# Fitting a nanobody to a strand edge and an acidic helix

How does one protein grip a surface that asks for several kinds of chemistry at once? Our target, a DUF1652 domain-containing protein from Pseudomonadaceae, offers a strand whose backbone can accept a hydrogen-bonding partner. Beside it, helices mix greasy side chains with negatively charged glutamates. A binder must cover the first kind while accommodating the second.

Here is the target: MNPPSCHDVAELLHRSYPLFDFTCDRQEDGRYLISLQSRYTSTPRTNVIGIHGNELRTDRQVRDLGMELICGLM

And here is the starting nanobody: EVQLVESGGGLVQPGGSLRLSCTTSTSIDNIFSVGWYRQAPGKQRELVASISRRGYLRYADSMKGRFTISRDNARNTVFLEMNNLTTEDTAVYYCNALVLGEDYPIPHYWGQGTQVTVSS

The predicted pose of the binder on its target:
């Protein structure tokens, strides 16, 4: 099974949630780090780690994760 | 209603370490996220770290690398390991829980806070 591409994950998140800036990196243990910050507010940037690649296999999974990460900022 | 009890604060020298604990009155699996905020005198309360129900770890970018959050679900406890502390880390540290339910706005629950003082 090919691991999900960080580029594709970040691009989908940017398209799905254009008010937020996302980055995606793969850590040495194979799990994912997603960093996010609102583009238009002064809220601080946060880094979310421990994300398994099996939660990023489909576009729906990526969008659902994105929404969960945004809700945690509220 | 969730009750949160913090412990582990205290006085430590610069470069030192502390481990904070937060025990919740309900299962952490039923809480959307549990974590830590801090407030230094004259400053706004700020996120330090949180852990979600699904186990994702969130850190404020400014805390990068020095603090580690973890949980022990069997003991309903969340930990914050703080390393290489500086005087800028001096603050009251509060445990915080976001609870999923039908209430709006989504309720935040707060502990009473534990003082961390970093001083030579």
């Amino acid at each position: 099974m090919n691991p999900p591409s960080c580029h594709d994950v970040a691009e989908l998140l940017h398209r799905s949630y254009p008010l937020f800036d996302f980055t995606c990196d793969r850590q040495e243990d194979g799990r994912y780090l997603i960093s996010l910050q609102s583009r238009y507010t002064s809220t601080p940037r946060t880094n979310v780690i421990g994300i398994h690649g099996n939660e990023l296999r489909t576009d729906r999974q990526v969008r659902d994760l994105g929404m969960e990460l945004i809700c945690g900022l509220m | 209603e969730v009750q949160l009890v913090e412990s582990g604060g205290g006085l430590v020298q610069p470069g030192g370490s502390l481990r904070l604990s937060c025990t919740t009155s309900t299962s952490i699996d039923n809480i959307f996220s549990v974590g830590w905020y801090r407030q230094a005198p004259g400053k706004q309360r700020e996120l330090v770290a949180s852990i979600s129900r699904r186990g994702y770890l969130r850190y404020a970018d400014s805390m990068k690398g020095r603090f580690t959050i973890s949980r022990d679900n069997a003991r309903n406890t969340v930990f914050l390991e703080m390393n290489n502390l500086t005087t800028e880390d001096t603050a009251v540290y509060y445990c915080n829980a976001l609870v999923l339910g039908e209430d709006y706005p989504i309720p935040h629950y707060w502990g009473q806070g534990t003082q961390v003082t970093v001083s030579s």

Numbering runs sequentially along each chain, without an antibody scheme. Every structure and outcome we discuss is computed, a plausible prediction that no experiment has checked.

At the start, binder residues L57, Y59 and D61 pair backbone to backbone with target I49, N47 and R45. Binder Y56 and R58 reach across the strand toward the helices, while binder R54 and F32 meet the acidic patch. Each design mutates the running best and is compared with it.

## Y to E at position 56, R to Y at position 58

We begin in CDR2. Y56 lies against target V48, I51, E55 and L65, hydrogen bonding to E55. R58 touches target T46, V48 and G72, and bonds to T46 and the L69 backbone.

The pair is predicted to weaken binding sharply, and the model no longer places the nanobody reliably. A new acid near target E55 is a plausible culprit, but we cannot separate the two mutations.

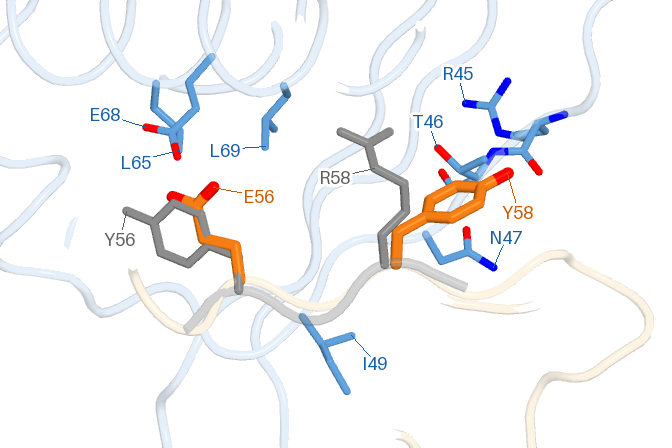
Y to E at 56 and R to Y at 58, overlaid on the earlier pose, with old side chains gray, new ones orange and target residues, including T46, L65 and E68, blue. In every panel, a dashed line is a polar contact in that particular model; the text counts only contacts that most of the models share.

## H to Y at position 108

In CDR3, H108 only grazes target M74, the last residue of the chain.

With tyrosine here, the design is predicted to bind far more weakly. Yet the new ring rests on M74 and hydrogen bonds to its backbone. These added contacts leave the loss unexplained.

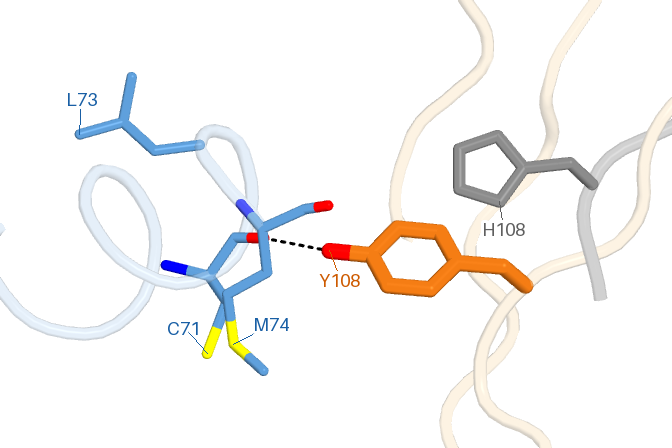
H to Y at position 108, with target C71, L73 and M74.

## F to E at position 32

F32, in CDR1, leans on target E68 and C71 in the helix.

Glutamate is predicted to weaken binding. Although binder R58 gains contact with target L69, the mutation puts a negative charge close to target E68. Repulsion probably compounds the loss of the ring.

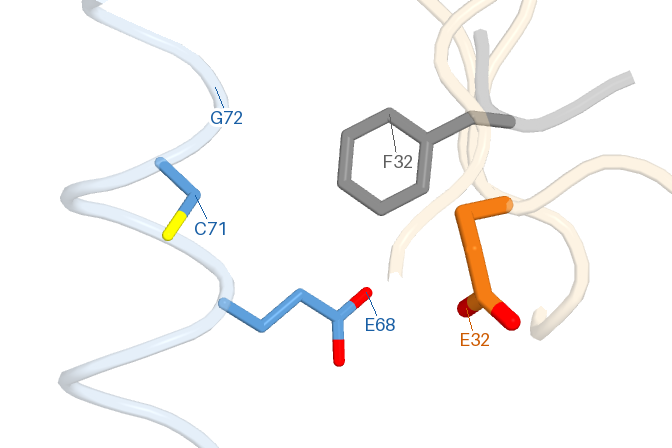
F to E at position 32, with target E68, C71 and G72.

## L to V at position 57

L57, in CDR2, touches target I49 and pairs with its backbone.

This modest trim is predicted to weaken binding greatly. Valine keeps both interactions, and binder Y59 and H108 even gain contacts. However, binder Y56 stops resting on target E55, and binder R58 loses its bond to target T46. Perhaps branching near the backbone disturbs the neighbors.

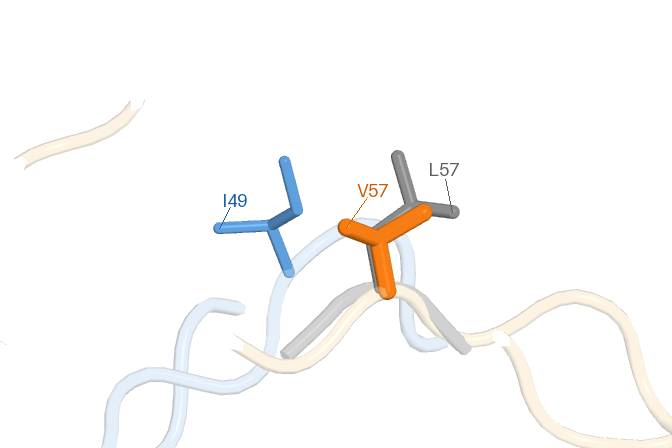
L to V at position 57, beside target I49.

## Y to H at position 59

Farther along CDR2, Y59 pairs its backbone with target N47.

Histidine is predicted to bind much more weakly, and the docking becomes uncertain. Since histidine could make the same backbone bond, that contact does not explain the result. Tyrosine may help support the nanobody's own strand.

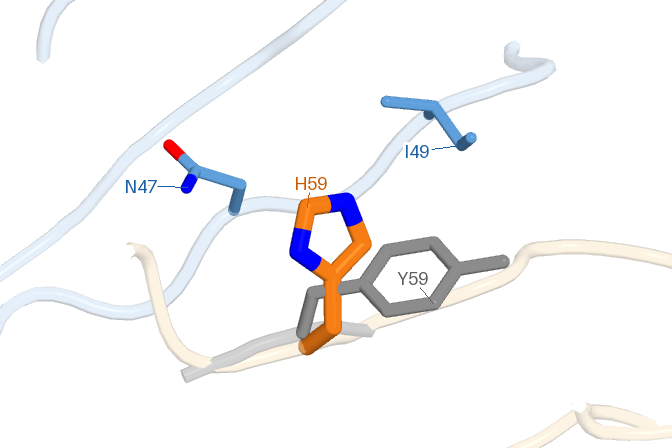
Y to H at position 59, with target N47 and I49.

## Y to D at position 56

Now Y56 changes alone. Recall that it covers target V48, I51 and L65 while bonding to E55.

We see a steep predicted weakening of binding, with no dependable placement. Aspartate would bring charge into a largely greasy recess next to a glutamate, which probably suits neither feature.

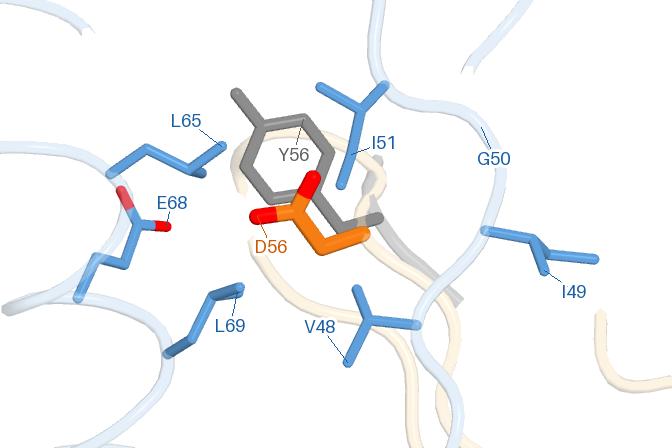
Y to D at position 56, overlaid on the earlier pose, with target V48, I51, L65 and E68.

## F to L at position 32, R to G at position 58

F32 rests on target E68 and C71, while R58 spans from target T46 to G72.

Together, the mutations are predicted to weaken binding severely. Both replacements merely skim the target, and binder Y56 loses hold of target E55. New contacts from binder S33 and S52 do not compensate. Lost surface coverage is a likely cause, though its division between the positions is unknown.

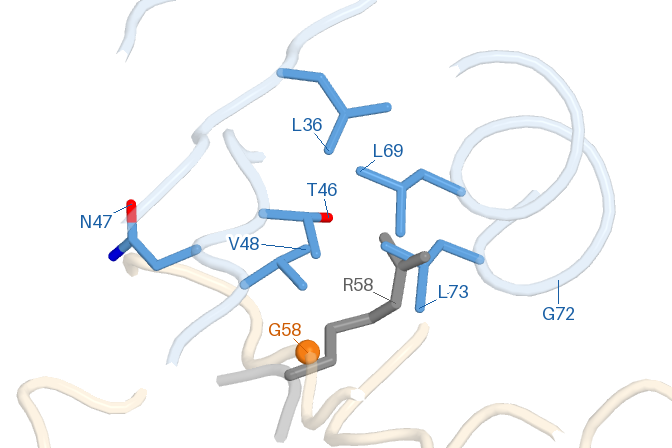
R to G at position 58, with target T46, V48, L69 and G72.

## D to S at position 29

D29 sits in CDR1 and has no lasting contact with the target.

The serine design is predicted to bind more tightly, and it becomes the running best. Serine makes no lasting contact either, so the effect appears indirect. Removing a negative charge may ease the approach to an acidic surface, or the loop may settle differently.

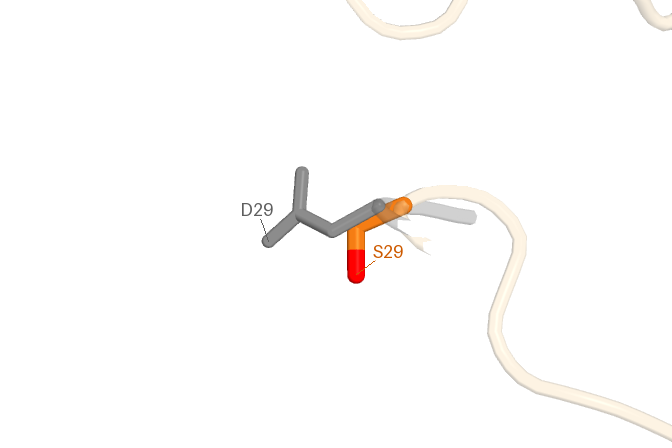
D to S at position 29, with no target residue near enough to draw.

## L to S at position 57, L to K at position 98

L57 pairs with and touches target I49. L98, in CDR3, brushes target C71 and G72.

This combination is predicted to strengthen binding, and we carry both mutations forward. Serine preserves the I49 interactions, while lysine lightly reaches target C71, G72 and M74. Binder F32 gains target G72 and binder Y59 gains target I49, although binder Y56 eases off target E55. A smaller residue at 57 may make room for Y59, and lysine may suit the acidic target, but neither is tested alone.

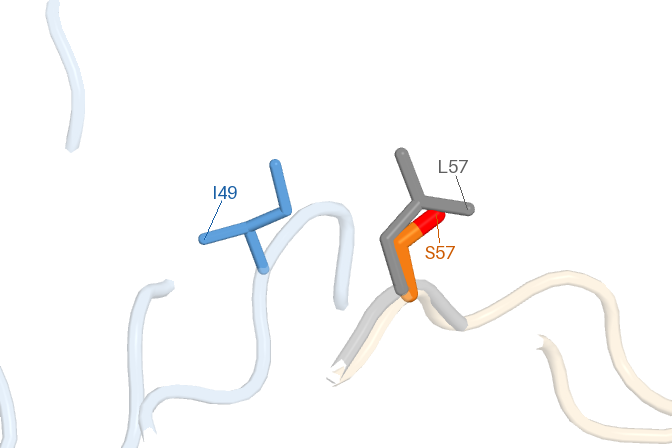
L to S at position 57, beside target I49.

## R to Y at position 54

R54, in CDR2, forms salt bridges with target E55 and E68 and lies against the latter.

Tyrosine is predicted to bind far more weakly, leaving the complex without a well-defined arrangement. A neutral ring presumably cannot replace a positive charge shared between two acids.

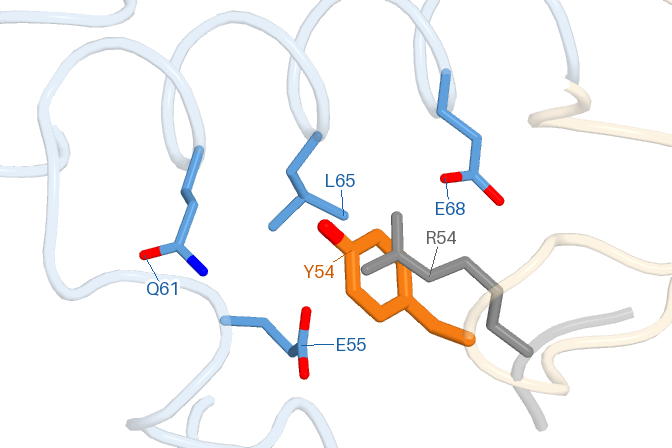
R to Y at position 54, with target E55, Q61, L65 and E68.

## F to S at position 32, Y to L at position 59

F32 now covers target E68, C71 and G72. Y59 pairs with target N47 and touches I49.

Replacing both rings is predicted to weaken binding markedly. Serine has no persistent contact, and leucine keeps only the backbone bond. Binder R58 also shifts from target T46 and V48 toward L69, and binder I106 leaves target C71. Either mutation could be behind this loosening.

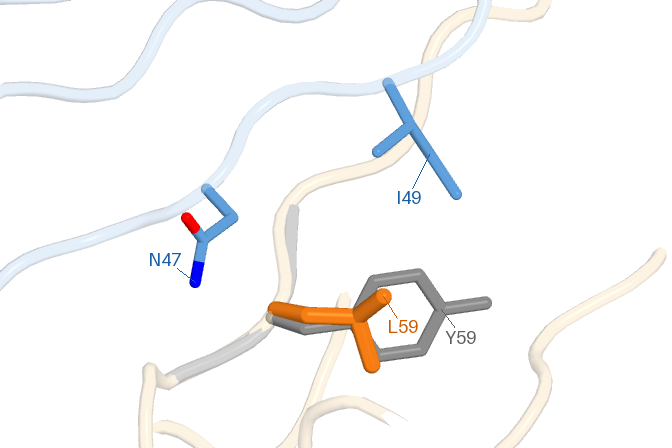
Y to L at position 59, with target N47 and I49.

## S to Y at position 57, Y to L at position 59

Both S57 and Y59 touch target I49, and their backbones pair with target I49 and N47 respectively.

The design is predicted to bind much more weakly. The backbone bonds survive and Y57 touches I49, but L59 does not. Binder R58 loses its bond to target T46, and binder D61 no longer rests on target R45. Every replacement of Y59 has now accompanied a large loss, suggesting that its side chain matters.

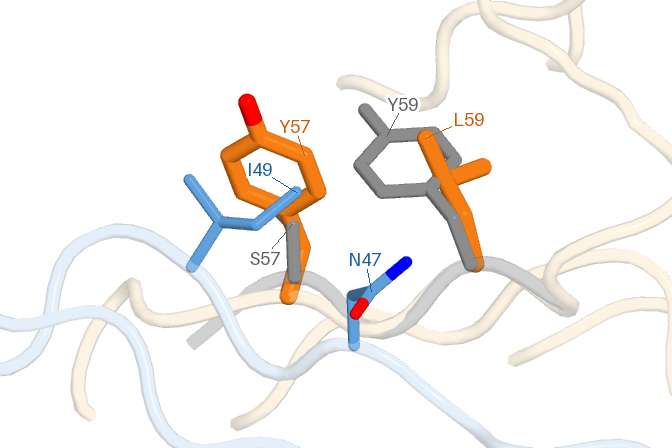
S to Y at 57 and Y to L at 59, with target N47 and I49.

## R to L at position 54

We return to R54 and its salt bridges to target E55 and E68.

Leucine is predicted to weaken binding drastically, and again no trustworthy docking emerges. Two quite different neutral residues giving the same result points toward the missing charge.

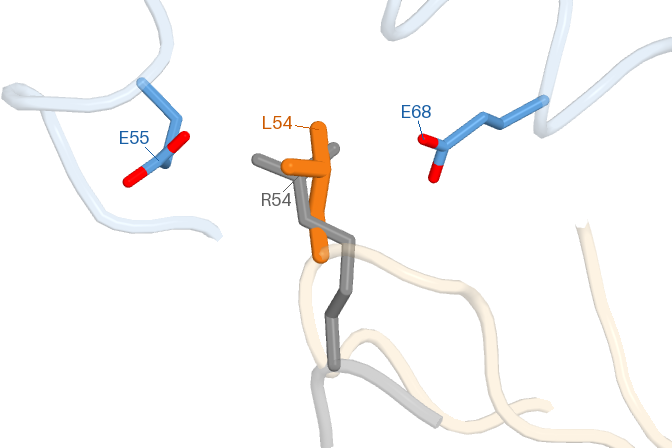
R to L at position 54, with target E55 and E68.

## Y to H at position 56, R to F at position 58

In the running best, Y56 touches target G50, I51 and L65. R58 contacts target T46, V48 and G72, bonding to T46 and the L69 backbone.

Binding is predicted to strengthen, so this becomes the running best. Histidine rests on target V48 and I51 and restores a hydrogen bond to E55. Phenylalanine covers target T46, V48, L69 and G72, while binder F32 gives up G72. A flat nonpolar ring plausibly suits the patch between strand and helix, though the gain belongs to the pair.

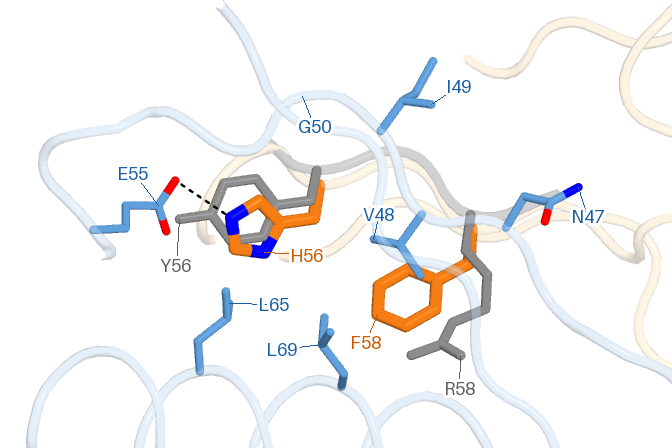
Y to H at 56 and R to F at 58, with target V48, E55, L65 and L69.

## S to E at position 57

S57 still pairs with target I49 and lies against it.

With glutamate, predicted binding is essentially unchanged, and we keep serine. Both I49 interactions remain, though binder H56 loses target V48. This side chain probably points far enough from the target's acids to tolerate a charge.

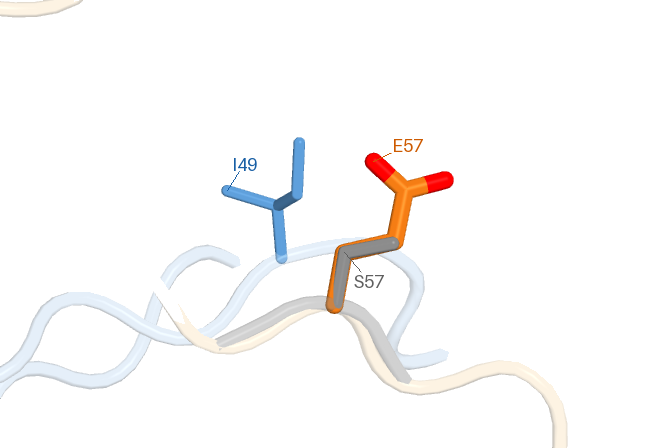
S to E at position 57, beside target I49.

## F to S at position 58

F58 bridges target T46 and V48 on the strand with L69 and G72 on the helix.

The design is predicted to bind more weakly. Serine only skims the strand and misses the helix. Binder H56 loses target V48, and binder R54 no longer lies against target E68. This single mutation suggests that the ring contributes in its own right.

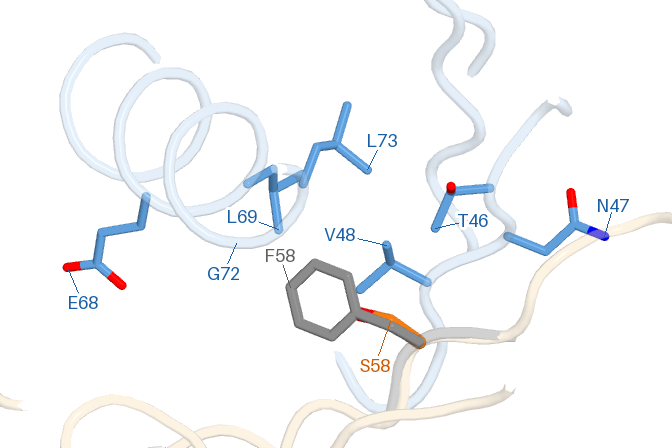
F to S at position 58, with target T46, V48, L69 and G72.

## R to W at position 54, K to T at position 98

R54 bridges target E55 and E68. K98 now bonds to the backbone of target G72 and touches M74.

These mutations are predicted to weaken binding. Tryptophan rests on target E68 without salt bridges, and threonine loses steady contact. Binder S52 and H56 gain hydrogen bonds to E68, which may explain why the penalty is milder than for earlier R54 replacements. The surrounding sequence also differs, so the comparison is loose.

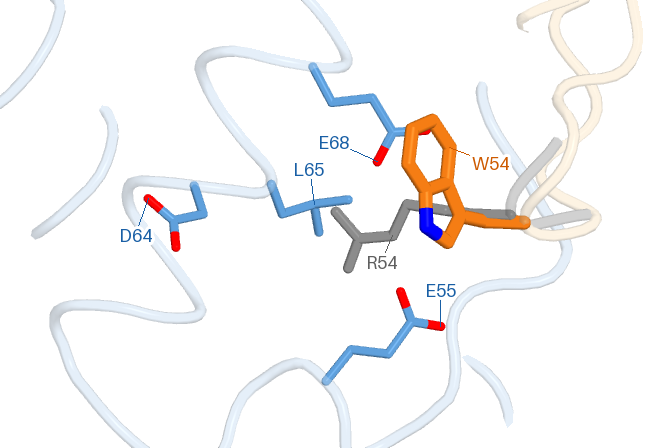
R to W at position 54, with target E55, D64, L65 and E68.

## F to L at position 58

Once more we replace F58, which covers target T46, V48, L69 and G72.

Leucine is predicted to bind far more weakly. It keeps T46 and V48 but misses the helix, and binder H56 loses V48. Being nonpolar is apparently insufficient without the ring's reach. The contacts do not explain why leucine fares worse than serine.

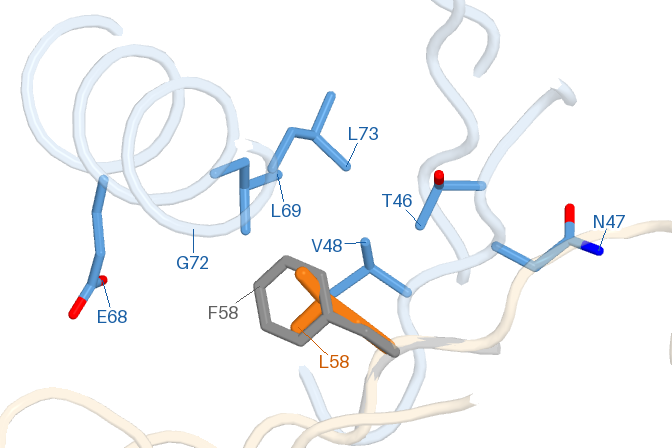
F to L at position 58, with target T46, V48, L69 and G72.

## What this target wants

The best design carries D to S at 29, Y to H at 56, L to S at 57, R to F at 58 and L to K at 98. It has a confidently modelled interface and is predicted to bind far more tightly than the start.

Its sequence is: EVQLVESGGGLVQPGGSLRLSCTTSTSISNIFSVGWYRQAPGKQRELVASISRRGHSFYADSMKGRFTISRDNARNTVFLEMNNLTTEDTAVYYCNAKVLGEDYPIPHYWGQGTQVTVSS

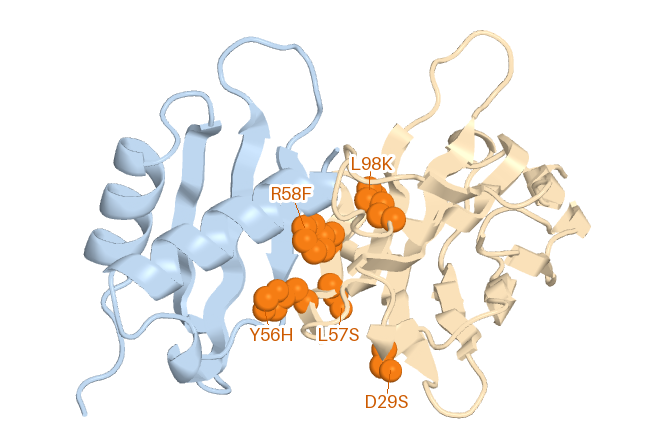
The final complex, with the target pale blue, the binder pale orange and the mutated side chains as orange spheres.

The predictions favor a binder that pairs positions 57, 59 and 61 with the target strand at I49, N47 and R45. Tyrosine is preferred at 59. Position 57 accepts serine or glutamate, whereas valine does poorly.

Toward the helices, they favor arginine at binder 54 for target E55 and E68, a ring at 56 that can hydrogen bond to E55, and phenylalanine at 58 to span strand and helix. Phenylalanine at binder 32 covers target E68 and C71. Lysine at 98 and histidine at 108 meet the target's end, though lysine's own contribution is never isolated.

They disfavor acids at binder 32 and 56, and more mildly aspartate against serine at 29. Avoid as well a neutral residue at 54, a smaller one at 58, and tyrosine at 108.